User: The target is nucleoside 2-deoxyribosyltransferase from Burkholderiaceae, and I have an 85-residue minibinder for it.

Target sequence: MKLYLAGPMTGLSKLNLRAFHEEAARLRAMGYEIANPVEFNVDRNAGWQACMRVDIPELVKCDGVRMLGDWESSPDATLERHIAMKLGMKVEYARQMMV

Starting binder: QKLPKLTPEDIRIYRRLFRRLIPAFDRAFDRFDRRHGTKPGGPLSPREKRALTRVLLRVMDDYIAALERNGLTSELIYALAAASQ

The predicted pose of the binder on its target:
């Protein structure tokens, strides 16, 4: 089962990148195959649109999507969730951390 | 990398165009299903997945062109996404 990770990505924040890498490592240790967009969007100067052009084909290849905690604040994650729902993909949500 | 300065009008235009993007995807999915005889949310062959990918990317291309016609570059949109943090 291959899951796509979706969530806020602020190209300038290492905290968001770390959250993606940590969730990918956790899920891979559980046996999942993971499409982690921070791994295939390596150009740090690429704009949002260029990232989405790479992300959409990878999303279509997956069986489900895993929404990271603060996904509602991200237009790209919101769009990816919508596409996943239209494709009949499994939509999962990461466990919310205590605030 | 320097984030461009965002104006209230830039944010308003972005939100208006983004609100139209979701229905544009819905129409593209509906057209795809009619053309290919597929069910909404049903399984797709690898060939059908490639064809759908091209359709979805065209929707994105049209959206990006609309943003650019309204003076919103990719850097401004990136700043808008970052500012929502």
């Amino acid at each position: 089962m291959k899951l796509y990770l979706a969530g806020p990505m602020t190209g300038l924040s290492k905290l968001n990148l770390r959250a993606f890498h940590e969730e990918a490592a956790r899920l891979r240790a559980m046996g999942y195959e993971i499409a982690n967009p921070v791994e295939f969007n390596v150009d740090r100067n690429a704009g949002w649109q260029a990232c989405m052009r790479v992300d959409i084909p990878e999303l279509v290849k997956c069986d489900g999507v895993r929404m990271l905690g603060d996904w509602e604040s991200s237009p790209d994650a919101t769009l990816e969730r919508h596409i996943a729902m239209k494709l009949g993909m499994k939509v999962e949500y990461a466990r919310q951390m205590m605030v | 990398q320097k984030l461009p300065k965002l104006t209230p009008e830039d944010i308003r235009i972005y939100r208006r165009l983004f609100r139209r993007l979701i229905p544009a995807f819905d129409r593209a999915f509906d057209r795809f299903d009619r053309r290919h005889g597929t069910k909404p949310g049903g399984p797709l062959s690898p060939r059908e997945k490639r064809a759908l990918t091209r359709v979805l990317l065209r929707v994105m291309d049209d959206y990006i062109a609309a943003l650019e016609r309204n003076g919103l570059t990719s850097e401004l949109i990136y700043a808008l996404a970052a500012a929502s943090q």

What does the site look like?

Expert: It is mostly helical. One target stretch presents Trp48, Met52, Arg53, Ile56 and Pro57, and another presents Pro75, Leu79, His82, Ile83 and Lys86. All structures and binding effects here are computed rather than measured. Each candidate makes swaps in the parent sequence, meaning the best binder so far, and is compared with it.

User: Will the target be bound less tightly after Leu56Ser/Asp61Glu?

Expert: Yes, far less tightly, the predictions say. In the parent, Leu56 rests against target Ile56 and Asp61 forms a salt bridge with target Arg53. The candidate cannot be placed reliably, so either the lost hydrophobic bulk or the longer acid could be responsible.

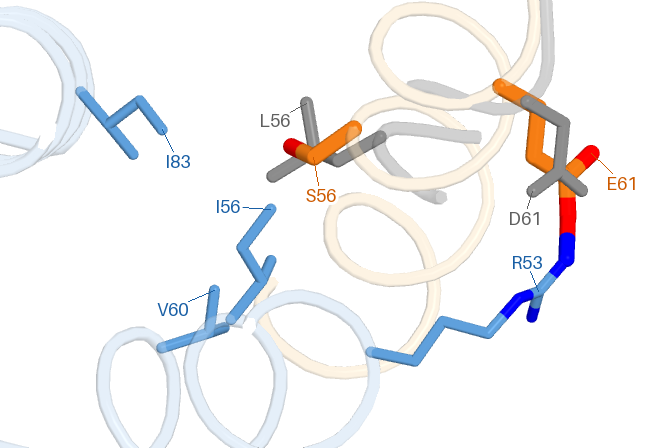
Leu56Ser/Asp61Glu near target Arg53 and Ile56, with old side chains gray, new ones orange and target residues blue. These views use one predicted model apiece and draw its polar contacts as dashes; the description keeps to bonds found in a majority of the models.

User: I'd welcome your opinion on whether Met60Leu pushes affinity up or down.

Expert: Up, by a large predicted margin, making this the parent sequence. Met60 contacts target Trp48, Met52 and Ile56, while leucine contacts Trp48, Met52 and Arg53. A branched, less flexible side chain may fit this patch better. Elsewhere, binder Ala81 reaches target Trp48, and binder Tyr78 and Gln85 gain hydrogen bonds to the target's Arg44 backbone and Ser74, respectively.

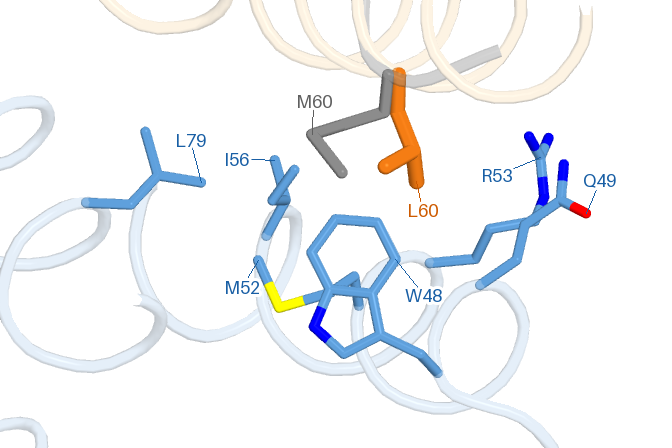
Met60Leu among target Trp48, Met52, Arg53 and Ile56.

User: What's the likely effect of Phe18Lys/Asp26Ser/Lys49Phe/Leu57Asp?

Expert: Likely a large loss in binding, with no dependable model of the complex. The parent's Phe18 meets target Pro75, its Asp26 engages His82 and Lys86, its Lys49 lies against Val60, and its Leu57 covers Arg53, Ile56 and Pro57. Putting charges into nonpolar contacts and removing a salt bridge could both hurt.

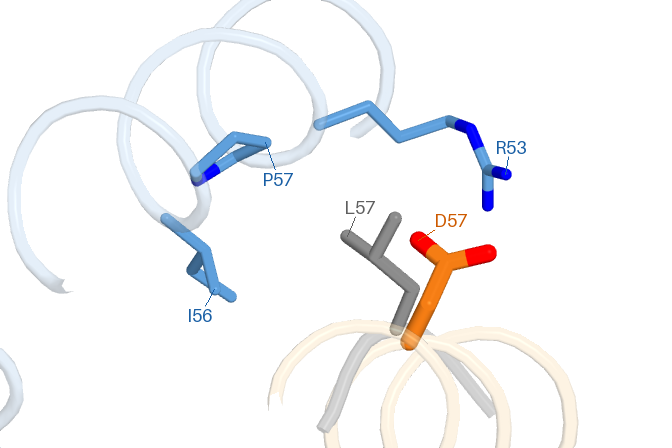
Leu57Asp, overlaid on the parent's pose, beside target Arg53, Ile56 and Pro57.

User: Can I order Leu21Phe/Phe29Leu/Leu57Phe/Leu60Arg without worrying about losing binding?

Expert: No, binding likely drops sharply. All the replaced residues make nonpolar contacts, including Leu21 with target Leu79 and Phe29 with target Ile83, Lys86 and Leu87. Arg60 would bring positive charge beside target Trp48 and Arg53, a plausible problem, though no trustworthy structure emerges to confirm it.

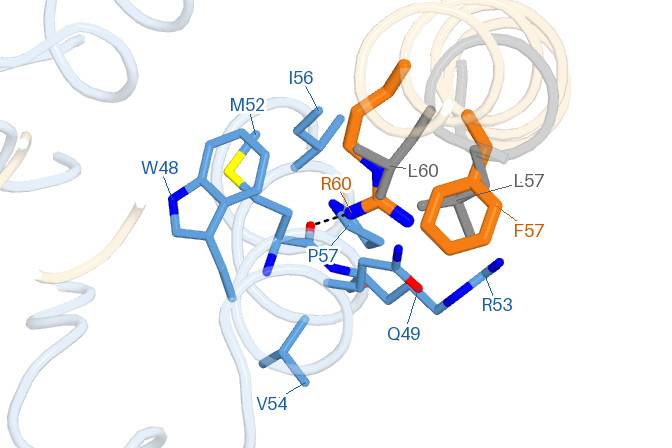
Leu57Phe/Leu60Arg near target Trp48, Met52, Arg53 and Pro57.

User: How should Ile22Phe/Glu68Lys be ranked against the parent sequence?

Expert: Above it in predicted binding, so both swaps carry forward. In the binder's first helix, Ile22 reaches only target His82, whereas phenylalanine also covers Thr78 and Leu79. Binder position 68 has no lasting contact either way, which suggests the larger ring matters more, although neither swap is tested alone. The gain comes despite a lost backbone hydrogen bond between binder Gly41 and target Lys86.

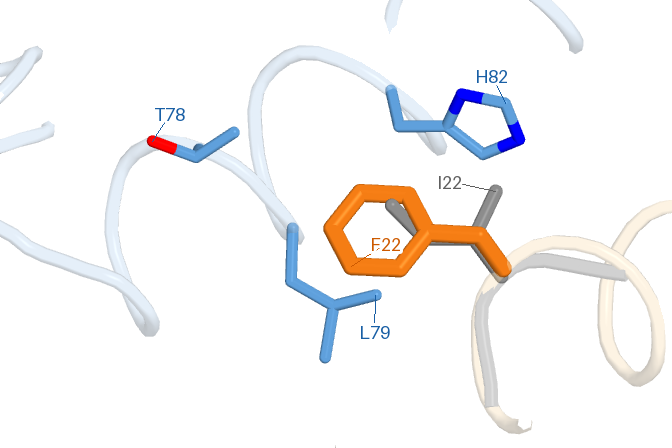
Ile22Phe beside target Thr78, Leu79 and His82.

User: Will the target be held less tightly after Ser84Pro?

Expert: No, about equally tightly in the predictions, and the parent stays. Serine in the binder's tail grazes target Ser73 and Pro75, and proline grazes only Ser73. New contacts elsewhere, including binder Tyr78 and Ala82 with target Thr10, bring no clear benefit.

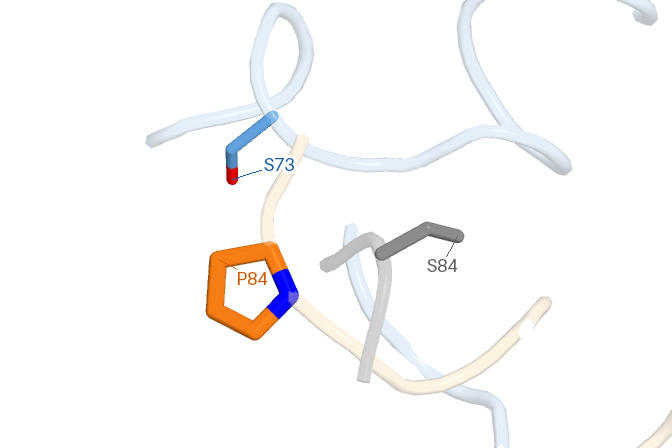
Ser84Pro beside target Ser73, with the parent overlaid on the new pose.

User: Does Phe22Met/Phe25Leu/Phe29His/Asp61Phe push affinity up or down?

Expert: Far down, by prediction, with no convincing bound arrangement. The parent's phenylalanines line the target helix from Thr78 to Leu87, while its Asp61 bonds with target Gln49 and Arg53. Thinning that hydrophobic face and removing the acid probably both contribute.

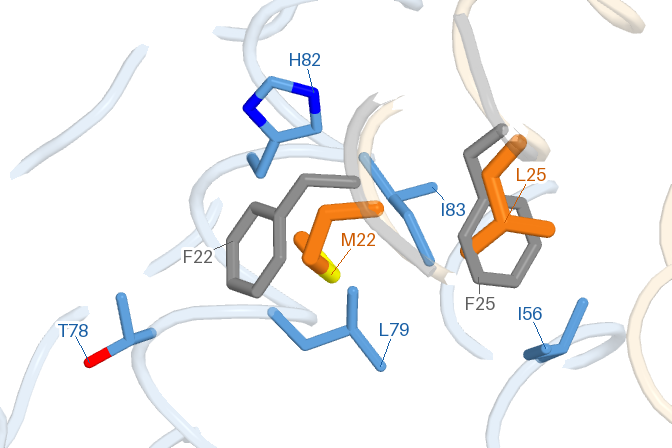
Phe22Met/Phe25Leu, overlaid on the parent's pose, near target Leu79, His82 and Ile83.

User: What should I expect from Phe29Trp/Leu56Phe/Leu57Arg/Ala82His?

Expert: Likely much weaker binding. Larger rings replace Phe29, next to target Ile83 and Leu87, and Leu56, next to target Ile56. Arginine replaces a leucine lying against target Arg53, while Ala82 only skims target Thr10 and Gly11. Crowding and charge repulsion are possible causes, but the candidate's placement is too uncertain to tell.

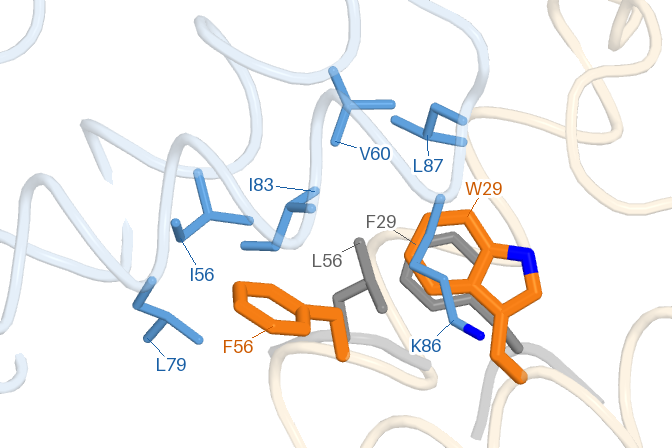
Phe29Trp/Leu56Phe near target Ile56, Ile83, Lys86 and Leu87.

User: Can I order Asp30Glu/Lys49Leu/Leu57Phe/Tyr78Lys without risking binding?

Expert: No, binding likely drops. Lys78 hydrogen-bonds to the target's Asn45 backbone instead of Arg44, and lacks tyrosine's packing against Asn45 and Gly47. Phe57 trades target Ile56 for Pro57, Leu49 keeps target Val60, and Glu30 loses a faint touch on target Lys86. The altered packing may be the cost, but no swap is isolated.

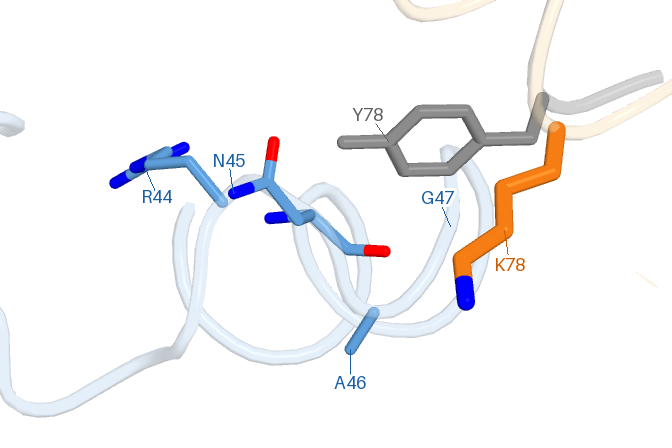
Tyr78Lys beside target Arg44, Asn45, Ala46 and Gly47.

User: Where does Val55Ala rank against the parent sequence?

Expert: Level with it in predicted binding, so it is not kept. Neither side chain steadily contacts the target, which probably explains the tolerance. A new hydrogen bond from the binder's Phe22 backbone to target His82 makes no evident difference.

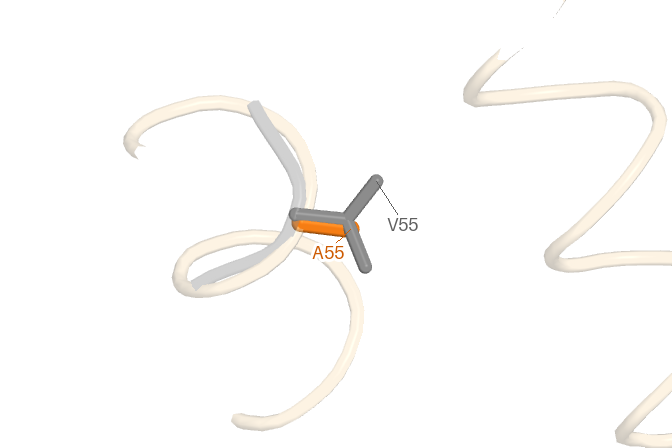
Val55Ala, with no target residue near enough to draw.

User: Will Asp26Val/Asp30Gln/Leu57Glu/Gln85Pro loosen the hold on the target?

Expert: Yes, the predicted hold is far weaker, and no reliable complex emerges. Valine cannot reproduce Asp26's bonds to target His82 and Lys86, and proline lacks the amide of Gln85, which bonds to target Ser74 and Asp76. Glu57 also puts charge where leucine meets target Ile56. Any of these could matter, while binder Asp30 has little contact to lose.

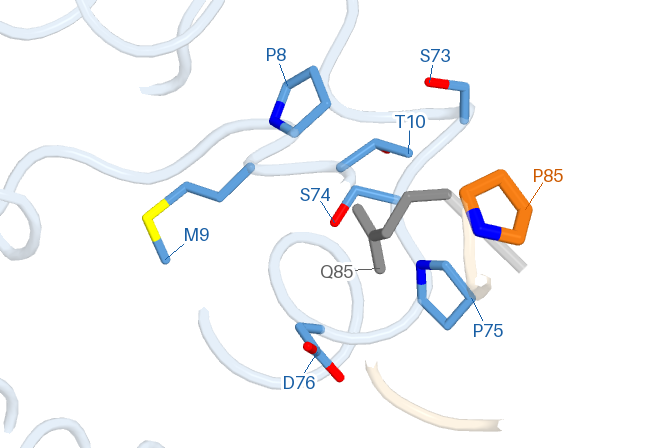
Gln85Pro near target Thr10, Ser73, Ser74 and Asp76.

User: Which way does Phe22Asn/Tyr78Leu move affinity?

Expert: Down, according to the predictions. Asn22 keeps target His82 but gives up Thr78 and Leu79, consistent with a large ring being useful there. Leu78 loses the hydrogen bond to the target's Arg44 backbone and only brushes Ala46 and Gly47. Binder Asp61 also loses its bond to target Gln49, so the cause may be shared.

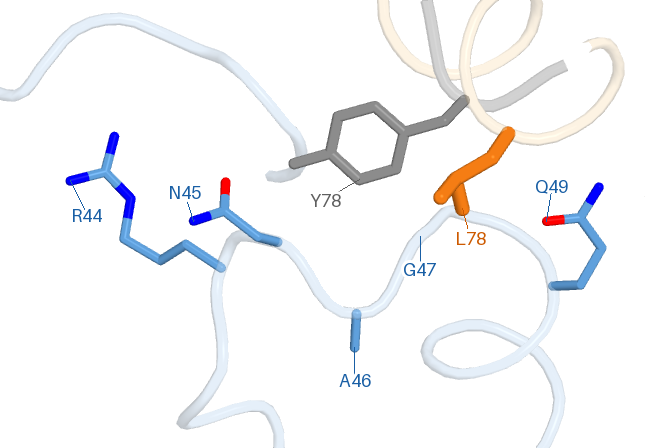
Tyr78Leu near target Arg44, Asn45, Ala46 and Gly47.

User: What's the likely effect of Leu21Arg/Leu56Glu/Leu57Asn/Gln85Tyr?

Expert: Likely a severe loss in binding, leaving the binder's position unresolved. The parent's leucines cover target Leu79, Ile56 and Arg53, and burying charged or polar replacements there would presumably be costly. Tyrosine may also disrupt Gln85's hydrogen bonds to target Ser74 and Asp76.

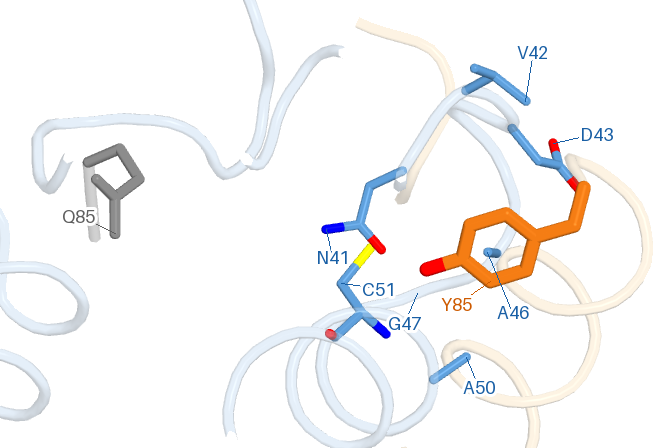
Gln85Tyr, overlaid on the parent's pose, with target Asn41, Val42, Asp43 and Ala46.

User: Could I order Leu57Tyr/Tyr78Thr and expect to keep binding?

Expert: Yes, binding is predicted to hold steady, though the parent stays. Tyr57 exchanges target Ile56 for Pro57 and adds a hydrogen bond to the Arg53 backbone. Thr78 loses the bond to target Arg44 and scarcely reaches Asn45 and Gly47, while binder Gly41 regains its backbone bond with target Lys86. Gains may offset losses, or both positions may tolerate these residues.

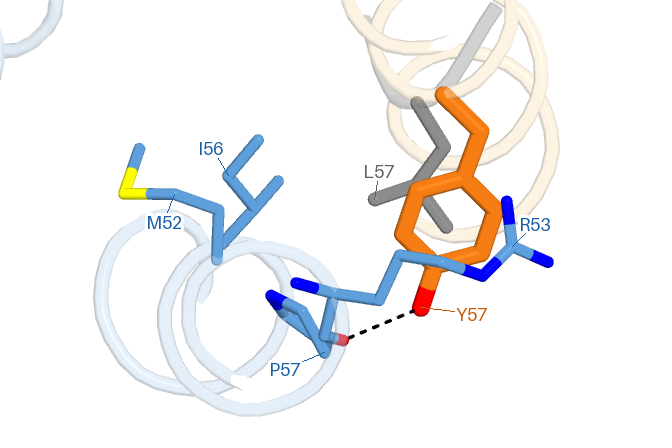
Leu57Tyr beside target Met52, Arg53, Ile56 and Pro57.

User: How should Asp26Thr be ranked against the parent sequence?

Expert: Far below it in predicted binding. Asp26 hydrogen-bonds to target His82 and forms a salt bridge with Lys86, and with threonine the binder finds no credible placement. This swap stands alone, so the position clearly matters, probably because a neutral, branched side chain cannot replace the carboxylate.

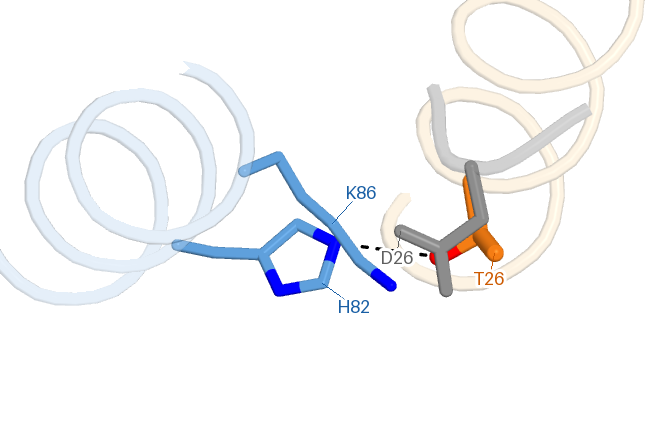
Asp26Thr beside target His82 and Lys86.

User: Will the target be bound less tightly after Phe18Arg/Ile64Val/Ala83Leu/Ser84Pro?

Expert: No, more tightly, as modelled, and this becomes the parent sequence. Arg18 loses phenylalanine's contact with target Leu79 but stays against Pro75 and hydrogen-bonds to its backbone. Val64 retains target Trp48 and Gln49, while Leu83 and Pro84 lightly touch target Ser73. Binder Gln85 now meets target Ser73 and bonds to Thr78. The new polar contacts may explain the gain, but the credit belongs to the set.

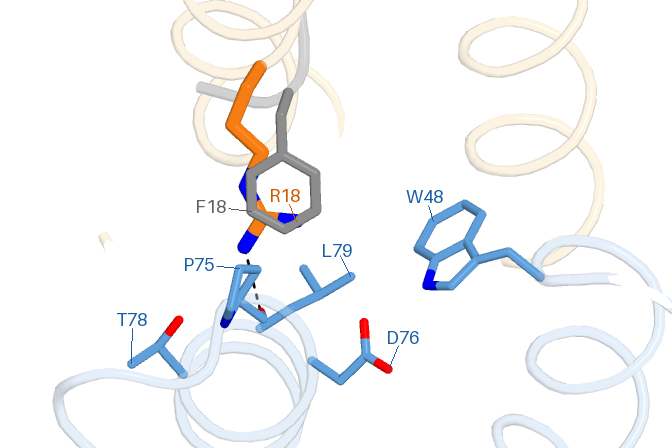
Phe18Arg near target Pro75, Asp76, Thr78 and Leu79.

User: Would you say Asp30Ser/Leu56Met/Leu57Phe/Gln85Lys pushes affinity up or down?

Expert: Down, in the predictions. Lys85 keeps a backbone hydrogen bond with target Ser73 but loses the Thr78 bond and the packing against Ser73 and Pro75. Met56 adds target Ile83, Phe57 keeps leucine's partners, and Ser30 loses a marginal contact with target Lys86. Binder Leu60 also slips off target Arg53. The losses plausibly outweigh the added contact.

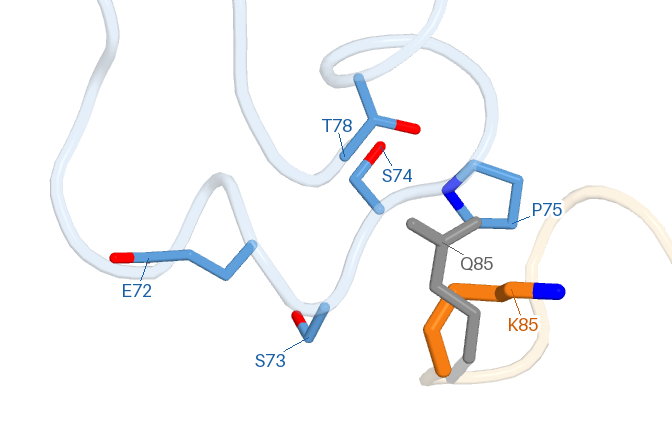
Gln85Lys near target Ser73, Pro75 and Thr78.

User: Which design comes out best overall?

Expert: The one carrying Phe18Arg/Ile22Phe/Met60Leu/Ile64Val/Glu68Lys/Ala83Leu/Ser84Pro. It is predicted to bind far better than the start, with a confidently modelled interface.

Final sequence: QKLPKLTPEDIRIYRRLRRRLFPAFDRAFDRFDRRHGTKPGGPLSPREKRALTRVLLRVLDDYVAALKRNGLTSELIYALAALPQ

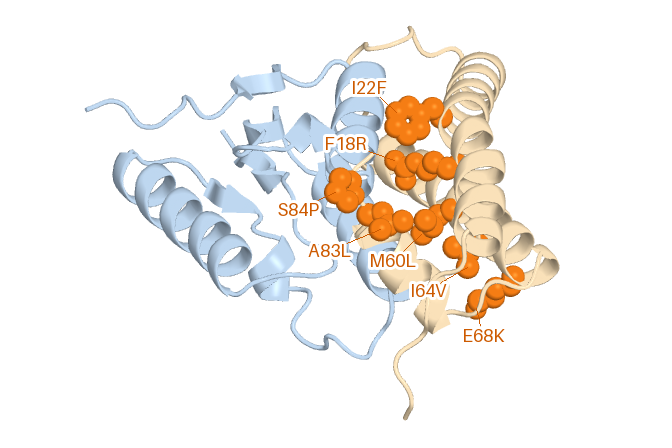
The final complex, with the target pale blue, the binder pale orange and side chains that differ from the start as orange spheres.

User: So what does this target want from a binder?

Expert: The predictions favor a hydrophobic face edged with polar anchors. On the binder's first helix, Leu21, Phe22, Phe25 and Phe29 cover the target helix from Thr78 to Leu87. On its second, Leu56, Leu57, Leu60, Tyr63 and Val64 cover the target patch from Trp48 to Pro57. Leucine at 60 is the clearest single gain.

Around that face, the best-supported anchor is binder Asp26, facing target His82 and Lys86. The favored design also pairs Asp61 with target Gln49 and Arg53, Arg18 with the target's Pro75 backbone, and Gln85 with target Ser73 and Thr78, though that evidence comes from combined swaps.

The predictions disfavor replacing Asp26, and candidates that put charge at binder positions 21, 56, 57 or 60, or shrink Phe22, all fare poorly, albeit alongside other swaps. There appears to be room for alanine at 55, proline at 84, and tyrosine at 57 together with threonine at 78.